Replacements at the interface of an antibody Fv and a KEOPS complex subunit

The starting design is an antibody Fv, a heavy and a light variable domain, placed against a KEOPS complex subunit from Thermococci; the sequence used may be one domain of that protein. KEOPS takes part in a universal modification of transfer RNA. Every structure and outcome below comes from computational prediction, not from a laboratory measurement, and whether any of these designs really binds is unknown.

Target sequence: MEVKARVEIVWHYGDDAKARAIAEAIQVDNESMPEELKKSLNVQTRWVDGDVITKVKYSGEIDTLIKALDDIVFSVKIAEDSVEV

Starting design: VH: EVQLVQSGAEVKKPGASVKVSCEASGYTFLRHTINWVRQATGQGPEWMGWMKPHTGWTGYAQKFQGRVTLTGDTSISTAYMELSSLRSEDTAVYYCARVLLYPGLSGVGPLDLWGRGTLVTVSS VL: DIVMTQSPSILSASVGDRVTITCRASQTVSTKLAWYQQKPAEAPKLLIYKASTLQSGVPSRFSGSGSGTEFTLTISSLQPDDFGIYYCQQYQGSSANFGQGTKVEIK

The two are predicted to dock like this:
Amino acid sequence: MEVKARVEIVWHYGDDAKARAIAEAIQVDNESMPEELKKSLNVQTRWVDGDVITKVKYSGEIDTLIKALDDIVFSVKIAEDSVEV
Amino acid sequence: EVQLVQSGAEVKKPGASVKVSCEASGYTFLRHTINWVRQATGQGPEWMGWMKPHTGWTGYAQKFQGRVTLTGDTSISTAYMELSSLRSEDTAVYYCARVLLYPGLSGVGPLDLWGRGTLVTVSS
Amino acid sequence: DIVMTQSPSILSASVGDRVTITCRASQTVSTKLAWYQQKPAEAPKLLIYKASTLQSGVPSRFSGSGSGTEFTLTISSLQPDDFGIYYCQQYQGSSANFGQGTKVEIK
């Protein structure tokens, strides 16, 4: 099934240093995205006032979108574990 | 100890399939992408593909697209590589390997932990 | 597909020599390059990643440099344990191709 989607995910941390560390880690990974995936998927993560905001634009197969969103959420979880200890 | 333990050597006839297992221990299986690499005698390693355990997401080298299937079973921390329609050219040692850093949306990266390899021999 | 070409194919050297191996990519791979050492009947061992970052537990006589399309692995003073085959690997984007290898052998 083909879809066009825009997704915005906001993580509320209430801590600018934590939000920045998480957003910068995720942004580096997304910039390394394979060129084939970049043709259908755009992901940008930033931080604002203790929040992490990820914006996703996608056009293509829905299964790829689902996997990408799961991977983005998983990447945030990994980044959280790194900054909490 | 941190390791990847692969299944034993296989002898197959042309046209058959082979499924190699790769069991992870000593680290969190879900947090690392697995790559598969093969190496024929006297040749360099040849990258085959990657699999992310937490989503089942995969990517394949173009050469193997349609013949290779990479899967995982998170309940037993095990990755699998299945190669179908075997030919004599597929005779090689097959390795599973862990990506050192979490690659984000990528499935490839530096491979810091390797299994010992599984010899697959395809002969008539 | 990105083609990785190593030079030389065979390098004869003595213990104590400074050894340099070159890896060239057909397209830019930025700094997404790893170096491996492989001994007979063993899996490859990661030495360097991100072009110049030394893997934990690897002796400091190993170093890497380069970016884009040209990369170098250097062994500052070759030791007996360093003889074997060395491979570069790019991991840019959707593939992770290896070079054909450089055999380092006793002169």

Residues are numbered sequentially along each chain. The heavy chain makes most of the starting interface, and target Asp71, on a helix, is its busiest point. Heavy Lys52 forms a salt bridge with Asp71, and heavy His54 and Tyr102 each hydrogen-bond to it. Around it, heavy Trp57 covers target Leu37, Lys67 and Ala68, while heavy Leu105 sits among target Asn30, Met33, Val43, Ala68 and Ile72. At the edge, heavy Arg31 packs against target Ile78 and pairs with Asp81. The light chain contributes a hydrogen bond from Lys32 to target Ser32, in a loop. The template is the best design so far, and each round is compared with it.

1. The first round combines two replacements, heavy Leu105 to Tyr and light Lys32 to Arg. Leu105 fills the largely apolar patch around target Met33, Val43 and Ile72; light Lys32 hydrogen-bonds to target Ser32. The pair is predicted to be strongly deleterious, and the template stands. The model no longer places either new side chain with confidence. Tyr may be too bulky and polar for the patch, but the two changes are not separated.

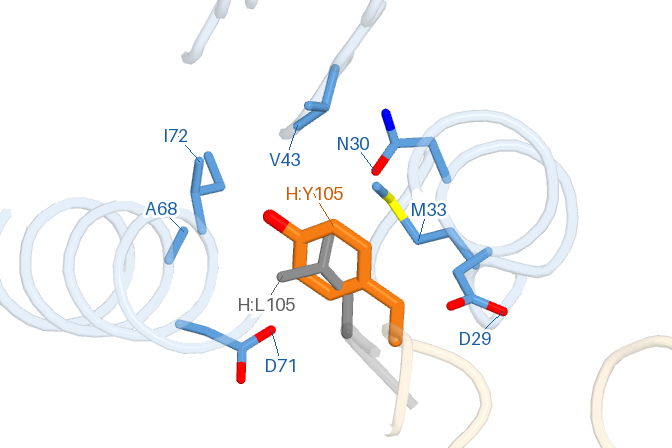
Heavy Leu105 to Tyr, with the old side chain in gray, the new one in orange and target residues, including Met33, Val43 and Ile72, in blue. Here and below, any dashes link polar atoms that lie close in one sampled model; the description keeps to bonds found in a majority of the models.

2. Heavy Tyr102 to Ser is made alone. Tyr102 hydrogen-bonds to target Asp71 and lies against Phe74, Ser75 and Ile78. The replacement is expected to reduce affinity, so Tyr102 is kept. No reliable position emerges for Ser102. Ser is still polar but far smaller, so lost bulk against Phe74 and Ile78 is the likelier cause.

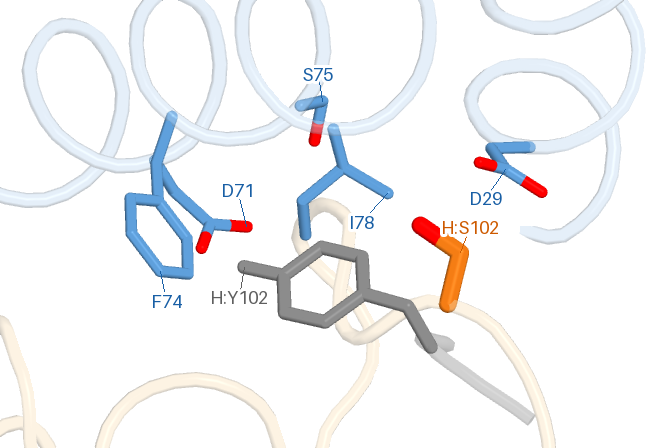
Heavy Tyr102 to Ser, the variant laid onto the earlier design's pose, near target Asp71, Phe74, Ser75 and Ile78.

3. Here heavy Leu30 becomes Trp and heavy Leu105 becomes Lys. Leu30 only grazes target Phe74, whereas Leu105 is well packed, as described above. Together the replacements are predicted to be deleterious, and neither is adopted. The predicted pose becomes uncertain at both positions. Putting a charge among apolar neighbors at position 105 is a plausible cause, though Trp30 may share in it.

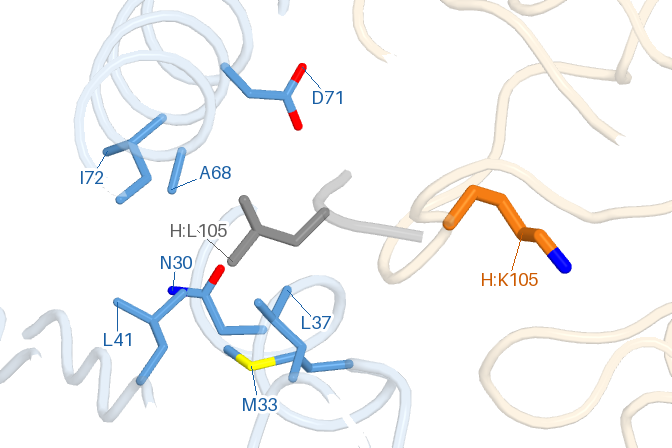
Heavy Leu105 to Lys, the variant laid onto the earlier design's pose, near target Met33, Leu37, Leu41 and Ile72.

4. The next pair is heavy His54 to Tyr and light Ser94 to Tyr. His54 hydrogen-bonds to target Asp71 and packs against Phe74; light Ser94 makes slight contact with Pro34. This combination is expected to reduce affinity, leaving the template unchanged. Neither Tyr settles into a dependable position. The added bulk may be poorly accommodated, but at which site cannot be told.

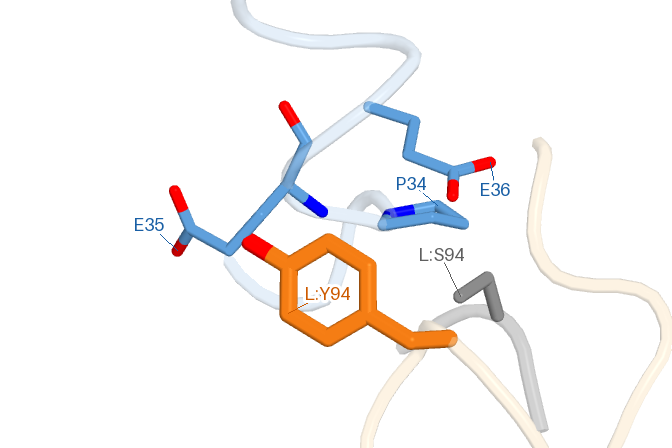
Light Ser94 to Tyr, the variant laid onto the earlier design's pose, near target Pro34, Glu35 and Glu36.

5. Light Ser94 to Tyr returns, now with heavy Leu105 to Met. The old residues are those already met: Ser94 beside target Pro34, Leu105 in the apolar patch. The outcome is again predicted to be deleterious, and both old residues stay. The interface is not confidently modelled. Met is apolar like Leu, so polarity cannot be the explanation at position 105, and Tyr94 may be responsible instead.

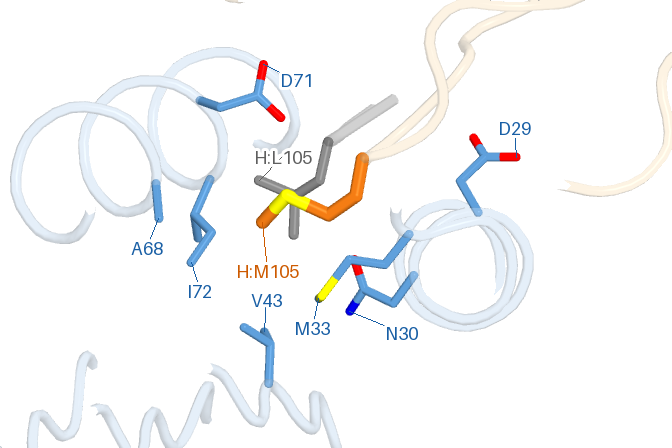
Heavy Leu105 to Met, near target Met33, Val43, Ala68 and Ile72.

6. Heavy Tyr102 to Leu is paired with light Gly93 to Ser. Tyr102 has its hydrogen bond to target Asp71 and its packing on Phe74, Ser75 and Ile78; light Gly93 lightly touches Ser32 and Pro34. The pair is predicted to be neutral and is not carried forward. Leu102 now makes only slight contact with Ile78, and Ser93 with Ser32. These thinner contacts do not explain why so little changes.

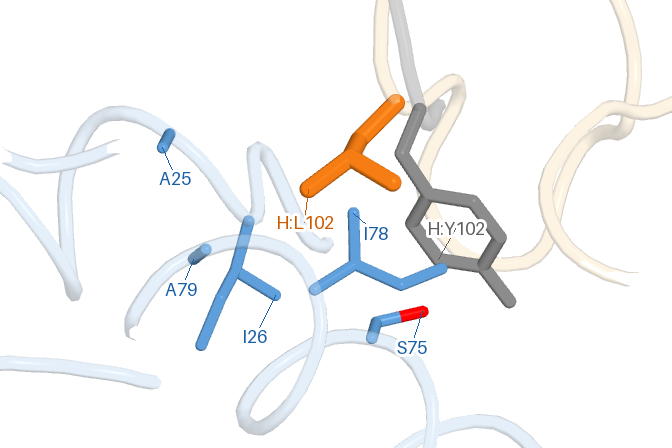
Heavy Tyr102 to Leu, the old binder laid onto the new pose, near target Ile26, Ser75, Ile78 and Ala79.

7. Two heavy-chain replacements follow, Arg31 to Gly and His54 to Glu. Arg31 packs on target Ile78 and forms a salt bridge with Asp81; His54 hydrogen-bonds to Asp71 and packs on Phe74. Together they are predicted to be strongly deleterious, and the template is retained. Confidence in the placement of both is lost. A negative Glu near Asp70 and Asp71 probably causes repulsion, though the loss of Arg31 is not tested separately.

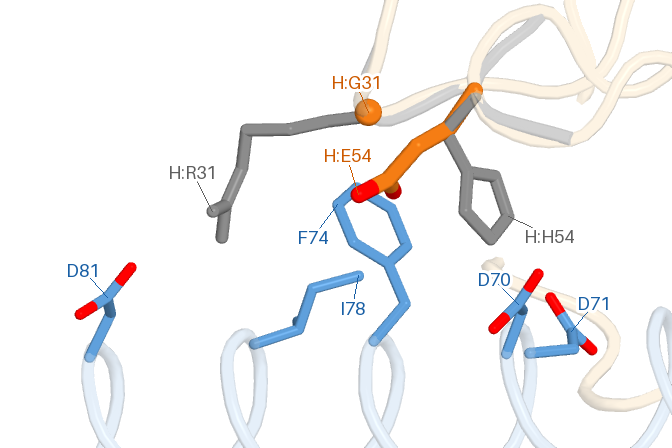
Heavy Arg31 to Gly and His54 to Glu, the variant laid onto the earlier design's pose, near target Asp70, Asp71, Phe74 and Asp81.

8. Heavy Ser106 to Leu comes with light Gly93 to Met. Both old residues lie at the margin, each lightly touching target Ser32 and Pro34. The effect is predicted to be neutral, so neither replacement is taken up. Leu106 does pack against Ser32, Met33 and Pro34, while Met93 finds no lasting contact. The extra apolar packing at 106 brings no visible predicted gain.

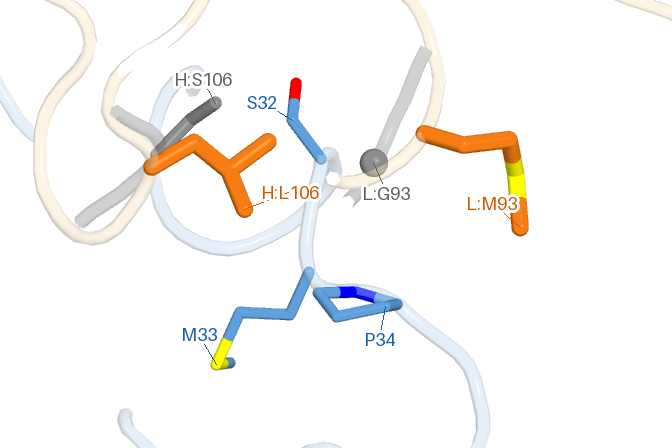
Heavy Ser106 to Leu and light Gly93 to Met, near target Ser32, Met33 and Pro34.

9. Light Gly93 to Ser is now tried alone, at the position that lightly touches target Ser32 and Pro34. It is expected to leave affinity about the same, and Gly93 remains. Ser93 keeps no steady contact with the target. A small side chain at this margin apparently matters little.

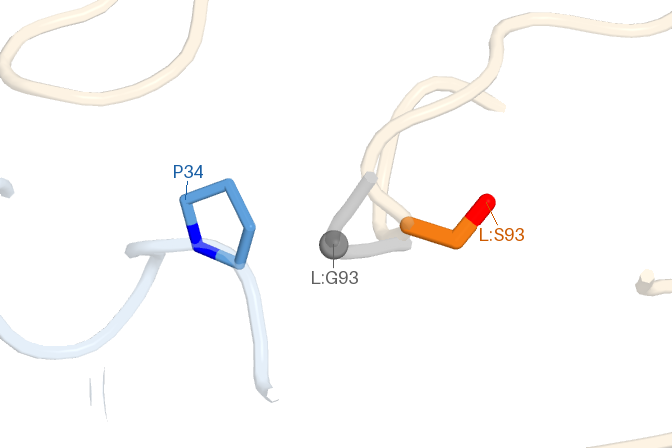
Light Gly93 to Ser, near target Pro34.

10. This round joins heavy Lys52 to Trp with heavy Gly104 to Tyr. Lys52 forms the salt bridge with target Asp71; Gly104 sits lightly against Asp29, Asp71 and Ser75. The result is predicted to be deleterious, and the template does not change. Neither aromatic residue is placed with confidence. Trp cannot replace the positive charge of Lys52, which may be the reason, but the bulk of Tyr104 could equally be at fault.

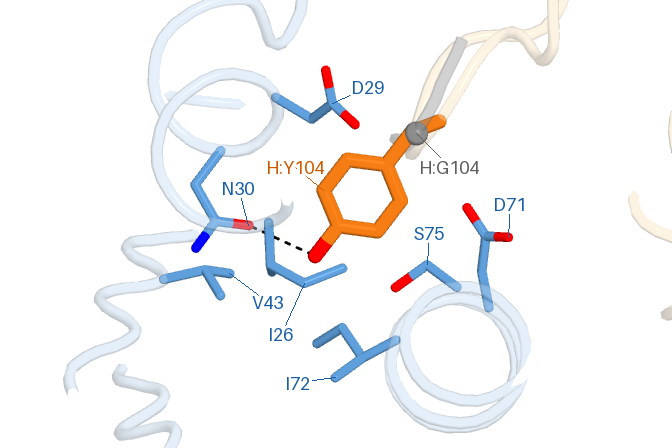
Heavy Gly104 to Tyr, near target Ile26, Val43, Asp71, Ile72 and Ser75.

11. Heavy Gly104 to Ala is made by itself, at the same lightly touching position. It is predicted to be strongly beneficial, and Ala104 joins the template. Ala104 makes slight contact with target Ile26, Val28, Asp71 and Ser75. Elsewhere, heavy His54 gains a hydrogen bond to Asp70, the backbone of heavy Tyr102 gains one to Ser75, and heavy Leu105 gains packing on Leu41 but loses it on Asp71. A small apolar methyl group seems to suit this tight spot.

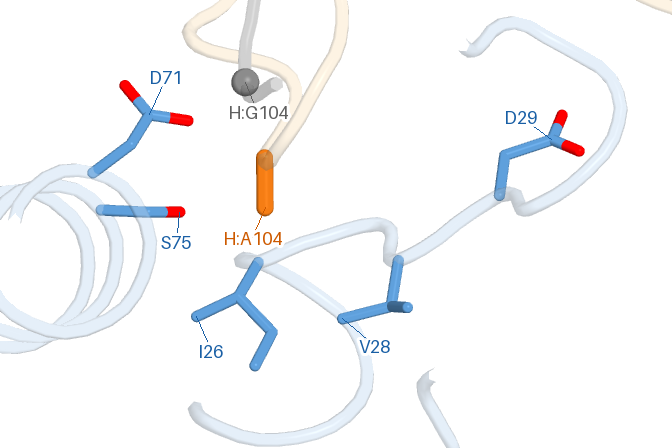
Heavy Gly104 to Ala, near target Ile26, Val28, Asp71 and Ser75.

12. Heavy Pro103 to Asn is combined with light Gln92 to Phe. Pro103 just touches target Asp71, and light Gln92 makes a backbone hydrogen bond to Ser32. The pair is expected to enhance affinity, and both replacements enter the template. Asn103 touches Asp71 as lightly as before. Phe92 keeps backbone hydrogen bonding with Ser32 and adds packing on Glu31, while light Ser94 now packs on Pro34 and Glu35; heavy Tyr102 loses its backbone bond to Ser75. The larger aromatic surface of Phe92 may help, but its share is not isolated.

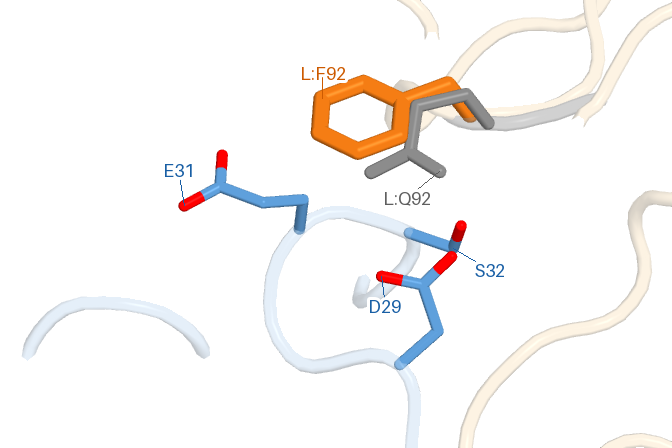
Light Gln92 to Phe, near target Asp29, Glu31 and Ser32.

13. Heavy Tyr102 to Arg and heavy Leu105 to Gln are introduced together. Tyr102 hydrogen-bonds to target Asp71 and packs on Phe74 and Ile78; Leu105 packs on Val28, Met33, Val43, Ala68 and Ile72, with a backbone hydrogen bond to Asp71. The outcome is predicted to be strongly deleterious, and both are dropped. The model finds no trustworthy arrangement for either. Polar Gln probably fits the apolar patch poorly, with Arg102 an unresolved contributor.

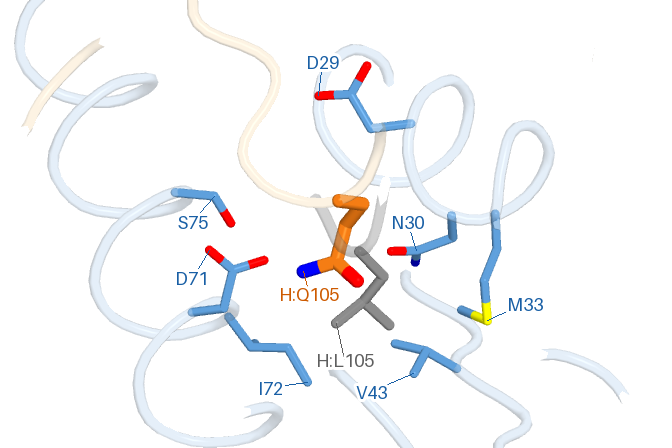
Heavy Leu105 to Gln, near target Met33, Val43, Asp71 and Ile72.

14. Heavy Arg31 to His is made with heavy Thr55 to Ser. Arg31 packs on target Ile78 and pairs with Asp81; Thr55 only brushes Asp70. Together they are predicted to be beneficial, and both are carried forward. His31 still packs on Ile78 without the salt bridge, and Ser55 touches Asp70 as before. Some contacts from heavy Ser106, light Phe92 and light Ser94 to the 32 to 35 stretch also disappear, so the contacts do not explain the gain.

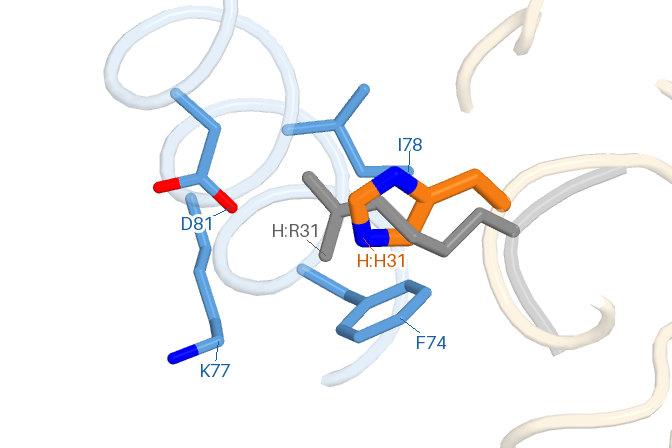
Heavy Arg31 to His, near target Phe74, Lys77, Ile78 and Asp81.

15. Heavy Tyr102 to Leu and light Gly93 to Ser are tried again, now on the changed template. Tyr102 hydrogen-bonds to target Asp71 and packs on Phe74, Ser75 and Ile78; light Gly93 shares a backbone-to-backbone hydrogen bond with Ser32. This time the pair is expected to reduce affinity, and the template holds. Leu102 packs on Ala25, Ile78 and Ala79 instead, and light Lys32 no longer packs on Asp29. Losing the polar link to Asp71 may contribute, although the same pair was neutral in round 6.

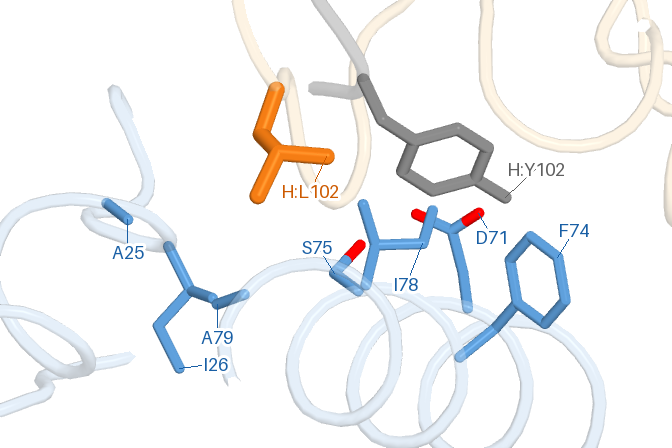
Heavy Tyr102 to Leu, near target Ala25, Asp71, Phe74, Ile78 and Ala79.

16. Heavy Leu101 to Gly is a single replacement at a position with no steady target contact. It is predicted to be neutral, and Leu101 is kept. Gly101 makes no steady contact either, though light Ser94 gains a hydrogen bond to the backbone of target Glu35. The side chain's distance from the target fits the small effect.

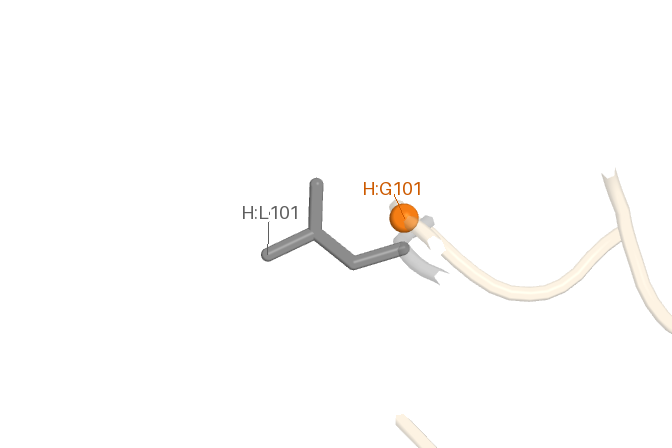
Heavy Leu101 to Gly, with no target residue close enough to be drawn.

17. Light Gly93 to Val is also made alone. Gly93 has its backbone-to-backbone hydrogen bond with target Ser32. The replacement is predicted to be neutral, so Gly93 stays. Val93 lightly touches Glu31 and Ser32; light Phe92 takes up a backbone-to-backbone bond with Ser32, while light Lys32 stops packing on Asp29. The gain and loss may roughly offset each other.

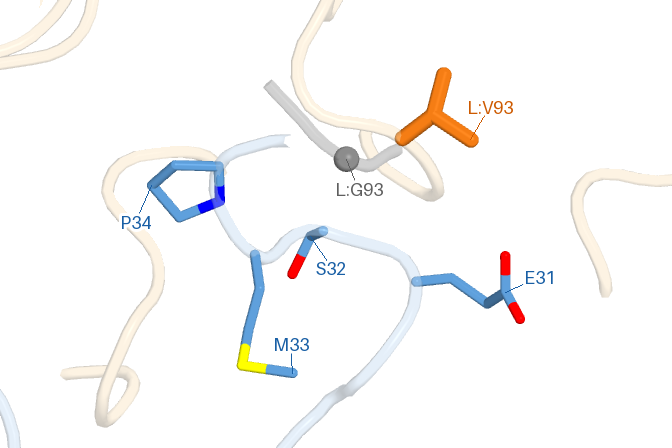
Light Gly93 to Val, near target Glu31, Ser32, Met33 and Pro34.

The overall best is therefore the template from round 14, carrying heavy His31, Ser55, Asn103 and Ala104 and light Phe92. It is predicted to be strongly improved over the start, with a confidently modelled interface.

Final design: VH: EVQLVQSGAEVKKPGASVKVSCEASGYTFLHHTINWVRQATGQGPEWMGWMKPHSGWTGYAQKFQGRVTLTGDTSISTAYMELSSLRSEDTAVYYCARVLLYNALSGVGPLDLWGRGTLVTVSS VL: DIVMTQSPSILSASVGDRVTITCRASQTVSTKLAWYQQKPAEAPKLLIYKASTLQSGVPSRFSGSGSGTEFTLTISSLQPDDFGIYYCQQYFGSSANFGQGTKVEIK

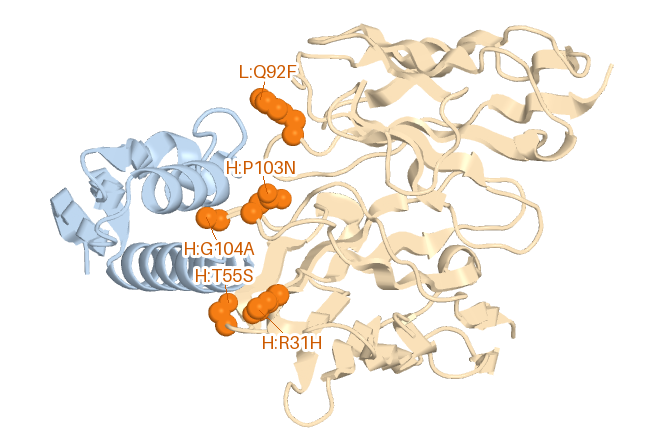
The whole final complex, target pale blue and binder pale orange, with side chains that differ from the start shown as orange spheres.

What the predictions favor is a heavy chain centered on target Asp71 and the apolar surface beside it. Heavy Lys52 supplies a matching positive charge, and heavy His54 now hydrogen-bonds to Asp70; a negative residue there looks unwise, though Glu54 was tested only alongside another change. Heavy Tyr102 is best kept: Ser alone is predicted to be deleterious, while Leu is tolerated in one template and not in the other, each time beside a light-chain change. Heavy Leu105 belongs in its apolar patch. Tyr, Lys, Met and Gln all appear in unfavorable rounds, but always with a partner, so the case against each is suggestive only.

Heavy position 104 wants something very small. Ala has the clearest support, having been tested alone, while Tyr came with the loss of Lys52. At heavy position 31, His with Ser55 is favored over Arg, so the salt bridge to Asp81 seems dispensable. On the light chain, Phe92 against target Glu31 and Ser32 is favored together with heavy Asn103, and Lys32 suits the acidic Asp29. Light position 93 tolerates Ser in the starting template and Val in the final one, whereas Tyr at light 94 is best avoided until it is tested alone.